# Side-chain changes in a minibinder for a ferric uptake regulation protein

Target, the ferric uptake regulation protein of Lichenihabitantaceae (possibly one domain of it): MEPGAGRPKLPKNYRLIYGVLCAQAEGHHAAASEIHAAARQLQPGIGYSTVYRALDRLRDLGLVLEVRLPGSASALYEPARPGHAHFHCVECGCVEDVDYSLPVTDLSALAQRYRIEIDSVVTTFNGFCDRCRSGRTEGSA

Starting design, a 67-residue minibinder: SEPEEEEDEDDLEYDREEVKEVLDAMFDRMIQKMEREGASEEEMERRMRRFRRFRDAVEEILDEEEQ

Backbone model:
């Protein structure tokens, strides 16, 4: 099955929701209810179902990341920031920012080598955080 | 066949005047907050760039409604 002639533009409400999230302070992790309240200031008719569908679509596109903080009962969201990566602990689920970005020259070389067009990049390191890896060594003093 | 359960919200129209009023209010609150916090010039610039991008994105939505 061939991809369509081009990528369809996101619905207006999804773009509003993304804009609201990107307007948050850097480092802020927002719950869906917070995003919903902010989006409703600009479009009072937006419901929770639209917010969740938008977040799912934006996450699939690599524009938004779902963040789990220790002790948080609900998922939080942040925009995927250019020029940085995330670390995800596979045991406790924590997510930490990692100050790393894939060089543009590497992306260009990959695109040429594999004859692909790269629309976006999400970098995630999966492993064990300091707390969890200390527990794995049996030597935690 | 089955009725399409469209998201009503997908057909919502944006009211240009109301949206601009809200954006102006958001801007004013941001400025007042920065003044209360004594934000540095660098922090002010970052927040202004972020707000401008947000406003541009919203205005793009509004402009599409005029097509």

The site centered on the target's helical stretch from K12 to A23 and on nearby Q41, L42 and Q43. The binder's second and third helices covered its nonpolar middle, while the acidic first helix and following loop lay toward target N13 and T50.

All structures and outcomes here were computed, so even plausible effects on binding remain unmeasured predictions. Changes always name binder residues, and each variant was compared with the best design so far, the incumbent.

## 1. E9D, L12Y, E13R and I61A

E9 had hydrogen-bonded to target N13, G47 and T50, and E13's backbone to target Q43. L12 had rested on target Q43, G45 and I46, and I61 on target K12, R15 and L16. The variant was a far poorer predicted binder and had no reliable placement on the target. Alanine may have left a gap under the third helix, but any of the changes could have contributed.

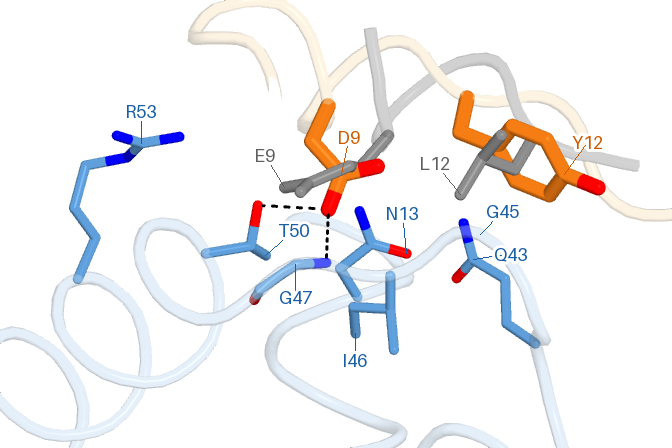
E9D and L12Y near target N13, Q43, I46 and T50, with old side chains gray, new ones orange and target residues blue. Each close-up shows one of several predicted models, with close polar atoms joined by dashes; the text follows the consensus of the predictions, so the two can differ.

## 2. L12V and E64D

L12 had lain against target Q43, G45 and I46, while E64, on the third helix, had formed salt bridges with target K9 and R15. Shortening both was predicted to improve binding, and this variant became the incumbent.

D64 kept the bridges, and V12 touched only Q43. Binder D10 gained hydrogen bonds to target N13 and Y14, although other bonds, including binder E9's to target T50, disappeared. A smaller loop residue may have let the neighboring chain settle differently, but neither change was tested alone.

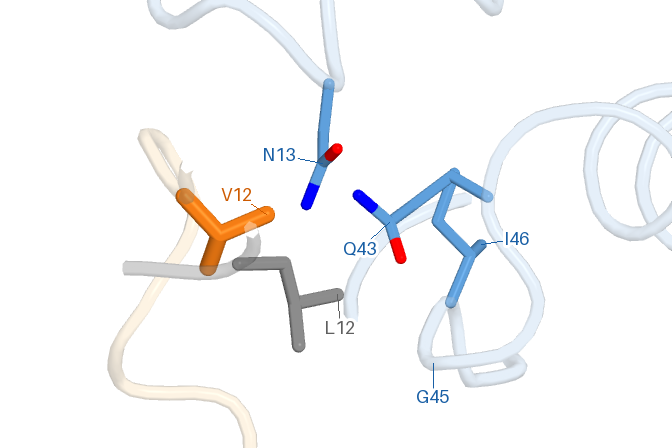
L12V beside target N13, Q43, G45 and I46.

## 3. E18H

E18, on the second helix, had made no lasting contact with the target. Histidine there was predicted to strengthen binding and was carried forward.

H18 hydrogen-bonded to the backbone of target Q41, and binder M26 gained contact with the same residue. Histidine can donate a hydrogen bond to a backbone carbonyl, which charged glutamate cannot, and this probably helped secure the helix.

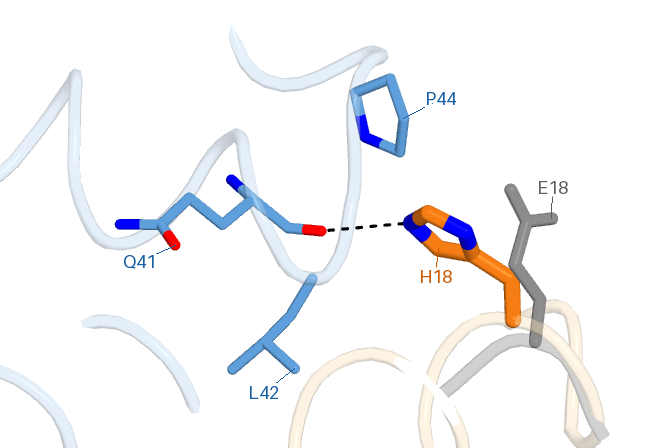
E18H with target Q41, L42 and P44.

## 4. D11S and F54M

D11 had touched target P11 and K12 and bonded to K12's backbone. F54, on the third helix, had covered target G19, V20, A23 and L42. The pair was predicted to be severely damaging.

S11 left the target, M54 no longer reached L42, and binder D10 lost its bonds to target N13 and Y14. With both the first helix and the central patch affected, the loss could not be assigned to either change.

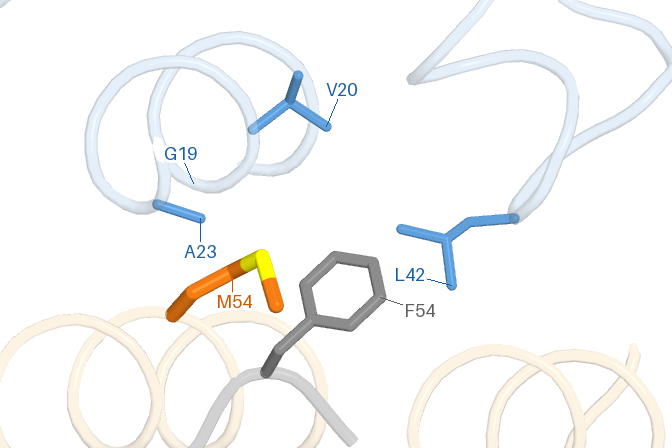
F54M over target G19, V20, A23 and L42.

## 5. D10N and F54M

D10 had contacted target P11 through Y14 and formed a salt bridge with target R53; F54 had covered the central nonpolar patch. This combination was predicted to weaken binding greatly.

N10 only grazed target P11, and M54 retained just target A23. Neutral asparagine cannot form a salt bridge, and thinning the central packing at the same time may have left too little support.

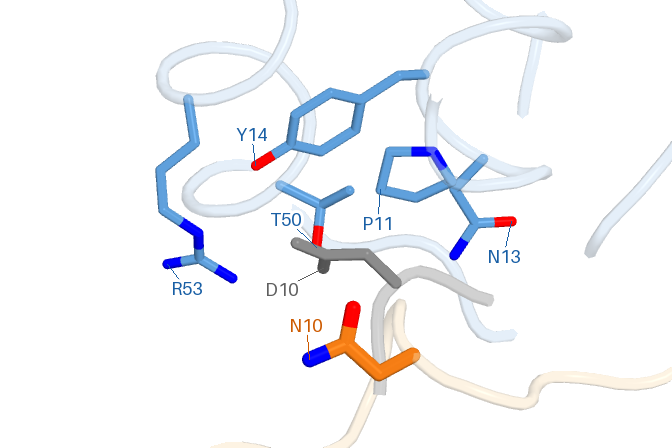
D10N near target P11, N13, Y14 and R53.

## 6. H18I and M26S

On the second helix, H18 had bonded to target Q41's backbone, and M26 had leaned on target Q41 and L42. The result was a much poorer predicted binder.

I18 touched target L42, but its side chain could not hydrogen-bond, and S26 lost contact altogether. Binder V19 and V58 gained packing against L42 while binder L23 lost it. The rearranged packing apparently did not compensate for what was removed.

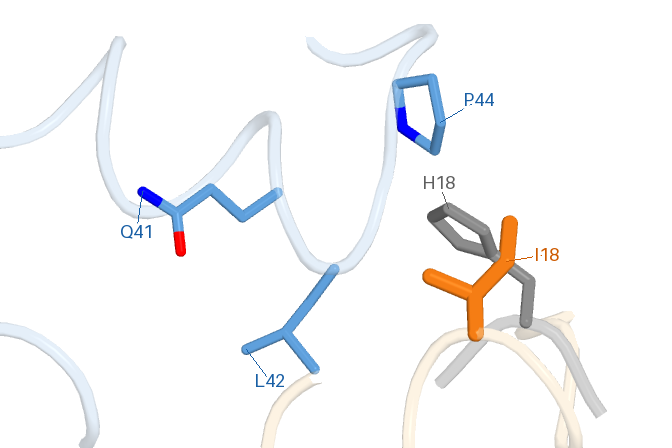
H18I beside target Q41, L42 and P44.

## 7. D10N and D11S

These neighboring aspartates had held the first helix against target P11 through Y14, with D10 also pairing with target R53. Replacing both was predicted to impair binding.

Neither new residue kept a steady contact, although binder E9 now touched target Y14. Losing negative charge beside target K12 and R53 may have loosened this segment.

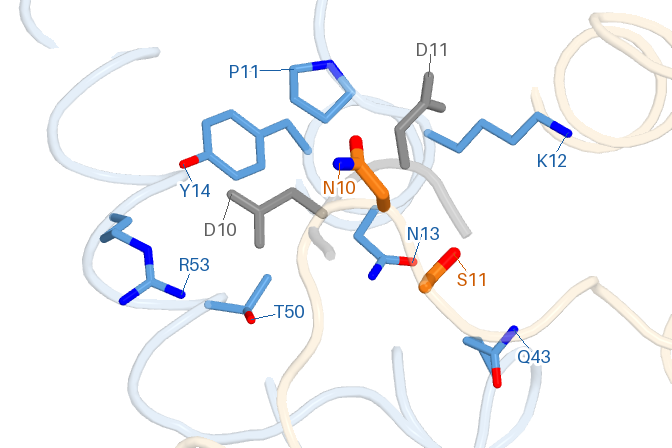
D10N and D11S near target P11, K12, N13, Y14 and R53.

## 8. H18R and I61E

H18 had supplied the bond to target Q41, and I61 had nestled among target K12, R15 and L16. Binding was predicted to weaken sharply, and no dependable bound arrangement emerged.

Glutamate might seem suited to lysine and arginine neighbors, but their long stems are nonpolar, as is leucine. A charge could be costly in that space, though H18R may also have been responsible.

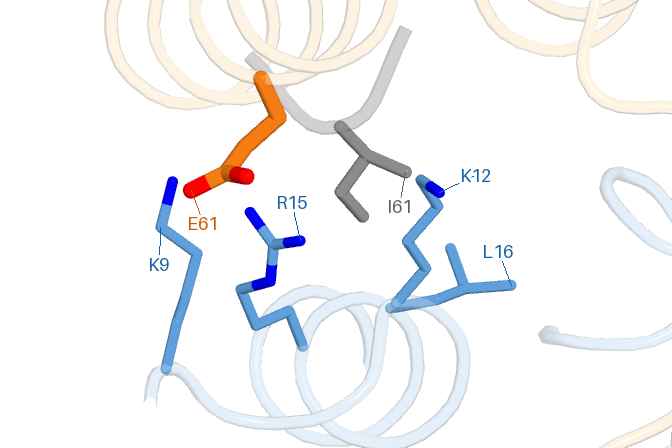
I61E near target K9, K12, R15 and L16, with the variant superimposed on the earlier design's pose.

## 9. Y14F and F54Y

Binder Y14, in the loop, had touched target K12, L16 and Q43 and hydrogen-bonded to K12 and N13. F54 had covered target G19, V20, A23 and L42. Removing one hydroxyl and adding another was predicted to be highly damaging.

F14 lost the hydrogen bonds and the Q43 contact. Y54 kept the old partners but brought a polar group to a nonpolar surface. Either effect could explain the outcome.

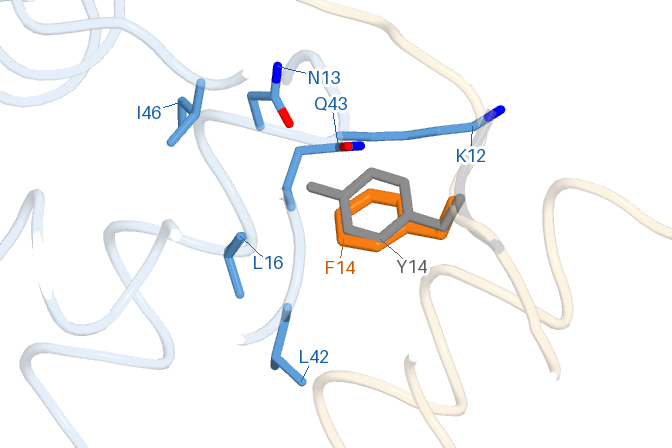
Y14F among target K12, N13, L16 and Q43.

## 10. V19S

Binder V19, on the second helix, had only brushed target L42. Serine made the design a poorer predicted binder.

S19 brushed L42 too, so direct contact explained little. Elsewhere, binder L23 lost target L42, binder M26 lost target Q41, and binder Y14 lost its bond to target K12. Valine may have helped position the surrounding side chains.

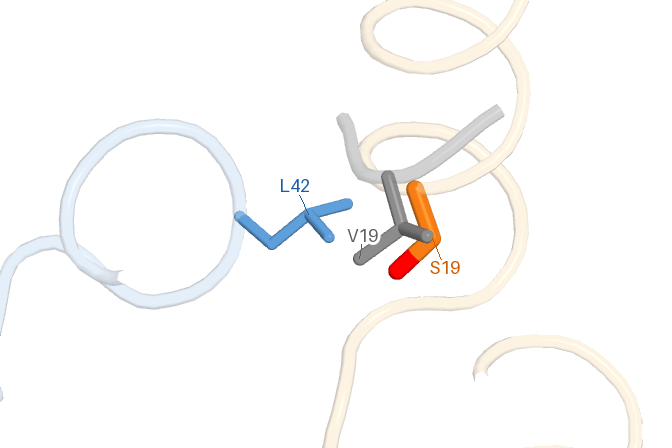
V19S next to target L42.

## 11. F54M and A57I

F54 had spanned target G19, V20, A23 and L42, whereas A57, a helical turn away, had no stable target contact. Together the changes were predicted to be advantageous, giving a new incumbent.

M54 covered only target G19 and A23, but I57 reached target R15, Y18 and G19, and binder R53 gained contact with target C22. F54M had fared badly with other partners, which suggested that isoleucine's extra nonpolar surface mattered, though A57I was never isolated.

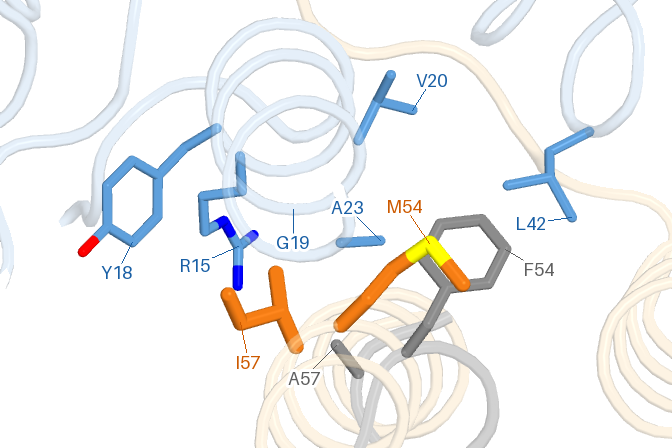
F54M and A57I along target R15, Y18, G19, A23 and L42.

## 12. D11Y and I61T

D11 had touched target K12 and bonded to its backbone; I61 had sat against target K12, R15 and L16. The variant was predicted to impair binding severely, and its position on the target was uncertain.

Threonine is branched like isoleucine, but smaller and polar. Every variant replacing I61 lacked a trustworthy pose, suggesting a need for nonpolar bulk there, although each carried other changes too.

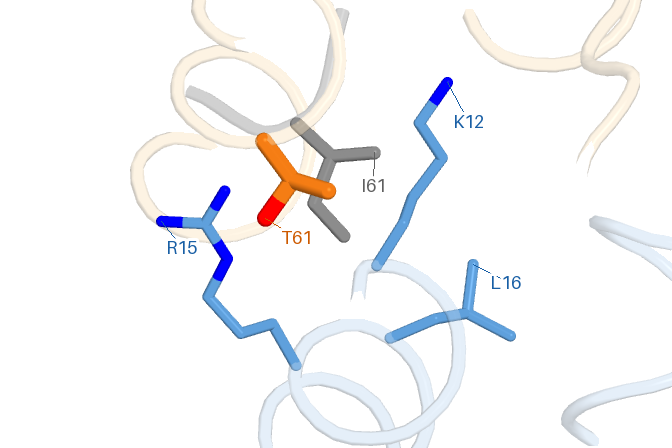
I61T with target K12, R15 and L16.

## 13. Y14V and R50S

Binder Y14 had contacted target K12, L16 and Q43 and bonded to N13. R50, on the third helix, had stretched along target A23 through E26, bonding to Q24's backbone. These smaller residues gave a far poorer predicted binder.

V14 merely skimmed target L42 and Q43, and S50 kept only target A23. Both probably lacked the reach to replace the original packing and hydrogen bonds.

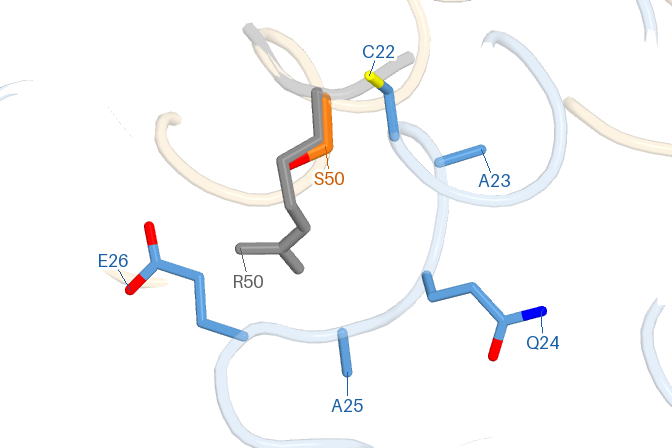
R50S beside target C22, A23, Q24, A25 and E26.

## 14. D8E, D10N, D11S and H18P

D8 had hydrogen-bonded to target G47, S49, T50 and R53. D10 had engaged target P11 through Y14 and R53, D11 target K12, and H18 target Q41 and L42. The set was predicted to weaken binding.

E8 and P18 had no steady contacts, S11 grazed target K12, and N10 held target P11 and K12. Binder E5 and E6 formed new salt bridges with target R53 and R57, respectively, suggesting that the acidic segment could rearrange. Proline may also have disturbed the second helix.

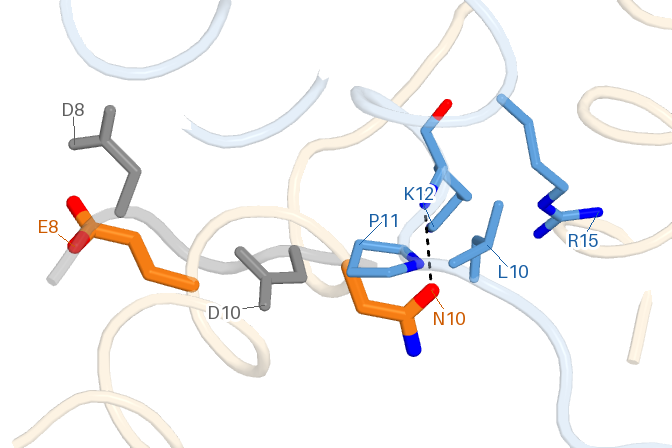
D10N and D8E near target L10, P11, K12 and R15, with the old binder superimposed on the new pose.

## 15. E9D and V19L

E9's backbone had bonded to target N13, and binder V19 had lightly touched target L42. A large loss of binding was predicted for this pair.

D9 gained a hydrogen bond to target T50 and a salt bridge with target R53, and L19 packed against L42. However, binder D8 lost bonds to target S49 and R53, and binder D10 its backbone bond to target N13. The new contacts may have come at the neighbors' expense.

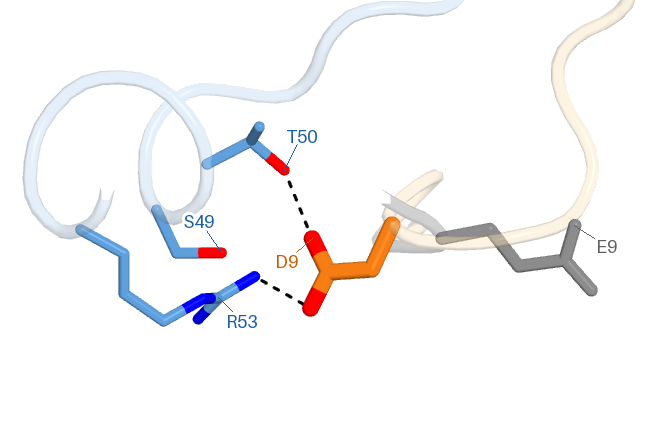
E9D near target S49, T50 and R53.

## 16. D10N, E13K, E37A and E65Q

D10 had engaged target P11 through Y14 and R53, and E13's backbone had bonded to target Q43. E65 had barely reached target K12, and E37 had no steady contact. The variant was a better predicted binder and replaced the incumbent.

K13 kept the backbone bond, N10 and Q65 made only glancing contacts, and A37 made none. Binder V12 gained a backbone bond to target K12, and binder R47 engaged target A23 and A25, while binder D8 lost several bonds. The contacts did not clearly explain the gain, but D10's salt bridge was evidently dispensable here.

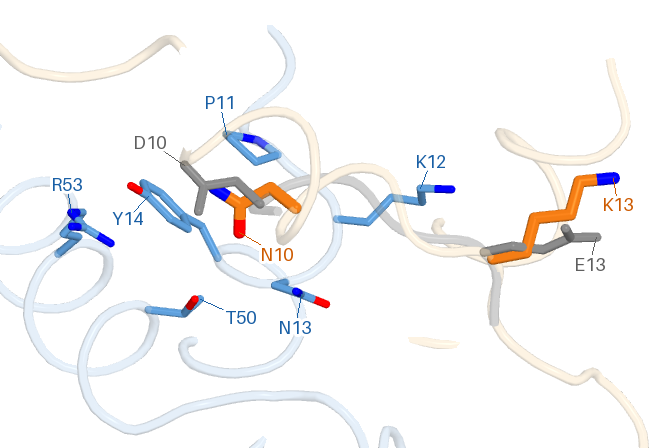
D10N and E13K near target P11, K12, N13, Y14 and R53.

## 17. D63N

D63, on the third helix, had no persistent target contact. Asparagine was predicted to be tolerated, with essentially no difference, and the incumbent stayed. N63 also stayed clear of the target, presumably making its charge unimportant.

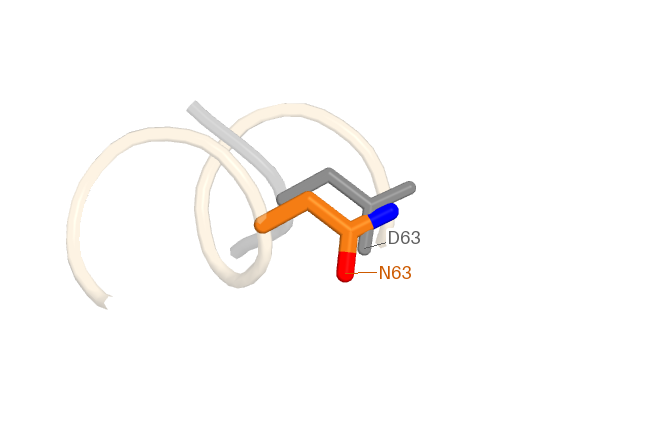
D63N, with no target residue near enough to draw.

## 18. I31V

I31, on the second helix, had likewise lain outside the interface. Predicted binding was about the same with valine, which was not retained. V31 made no target contact, and the binder apparently accommodated the smaller side chain.

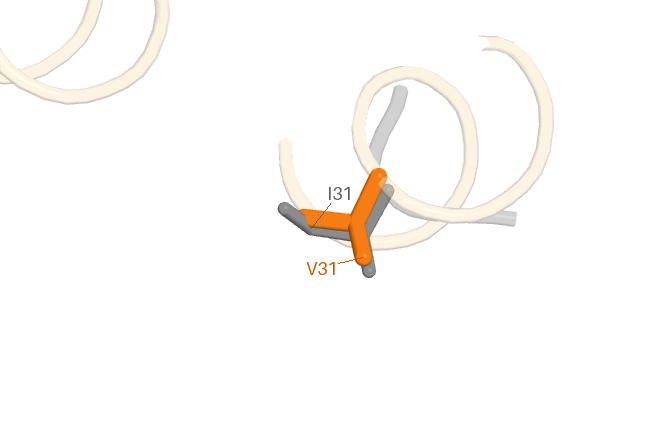
I31V, with no target residue within drawing range.

## 19. M54I

M54 had rested on target G19, V20 and A23. Isoleucine was predicted to impair binding greatly, leaving the incumbent in place.

I54 kept those partners and added target L42. Yet binder M26 lost L42, binder R46 its salt bridge with target E26, and binder R47 its bond to target A23. Isoleucine branches close to the backbone and may have shifted the helices where flexible methionine could adapt.

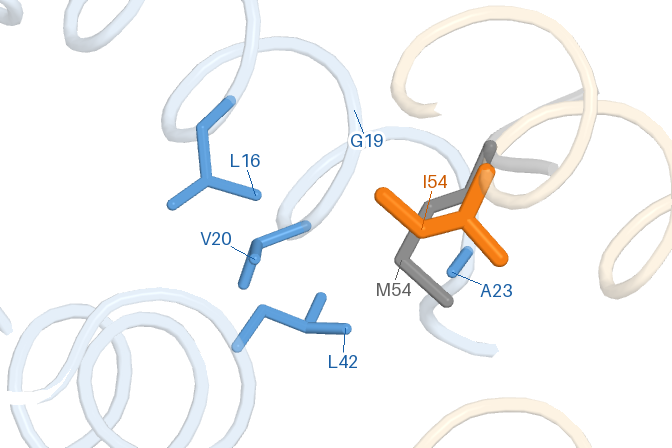
M54I against target L16, G19, V20, A23 and L42.

## The resulting design

The best design was variant 16, a far better predicted binder than the start, with a confidently modelled interface. It carried D10N, L12V, E13K, E18H, E37A, F54M, A57I, E64D and E65Q.

Final sequence: SEPEEEEDENDVKYDREHVKEVLDAMFDRMIQKMERAGASEEEMERRMRRFRRMRDIVEEILDDQEQ

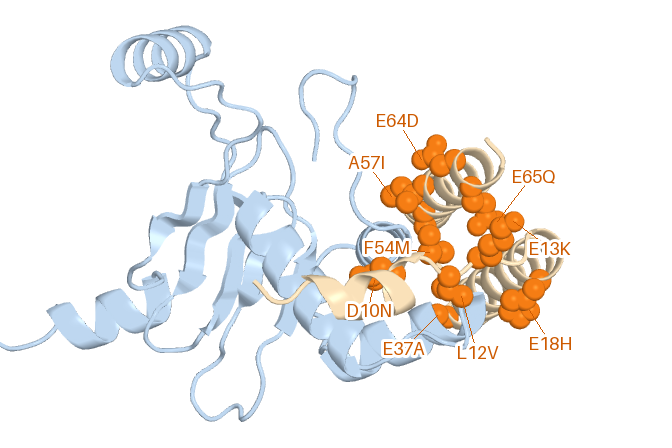
The whole final complex, with the target pale blue, the binder pale orange and side chains that differ from the start as orange spheres.

## What this target wants

The predictions favored a nonpolar stripe on the binder's third helix, with M54, I57 and I61 covering the target from K12 to A23. On the second helix, they favored histidine at 18 to bond with target Q41's backbone. Nonpolar binder V22, L23 and M26 packed on target L42, and valine was preferred at 19.

Polar groups bordered this core in the favored model. Binder Y14 combined ring packing with a bond to target N13, and binder D64 supplied negative charge for target K9 and R15. Binder R46, R47 and R50 reached target A23 through E26, while binder R29 and R53 bonded to target Q41 and Y18, respectively.

The clearest predicted changes to avoid, each tested alone, were serine at binder position 19 and isoleucine at 54. Combined changes also argued against small or polar residues at 61, replacing binder D11, Y14 or H18, and shortening binder M26 or R50. Throughout, a side chain's new contacts had to be weighed against those its neighbors lost.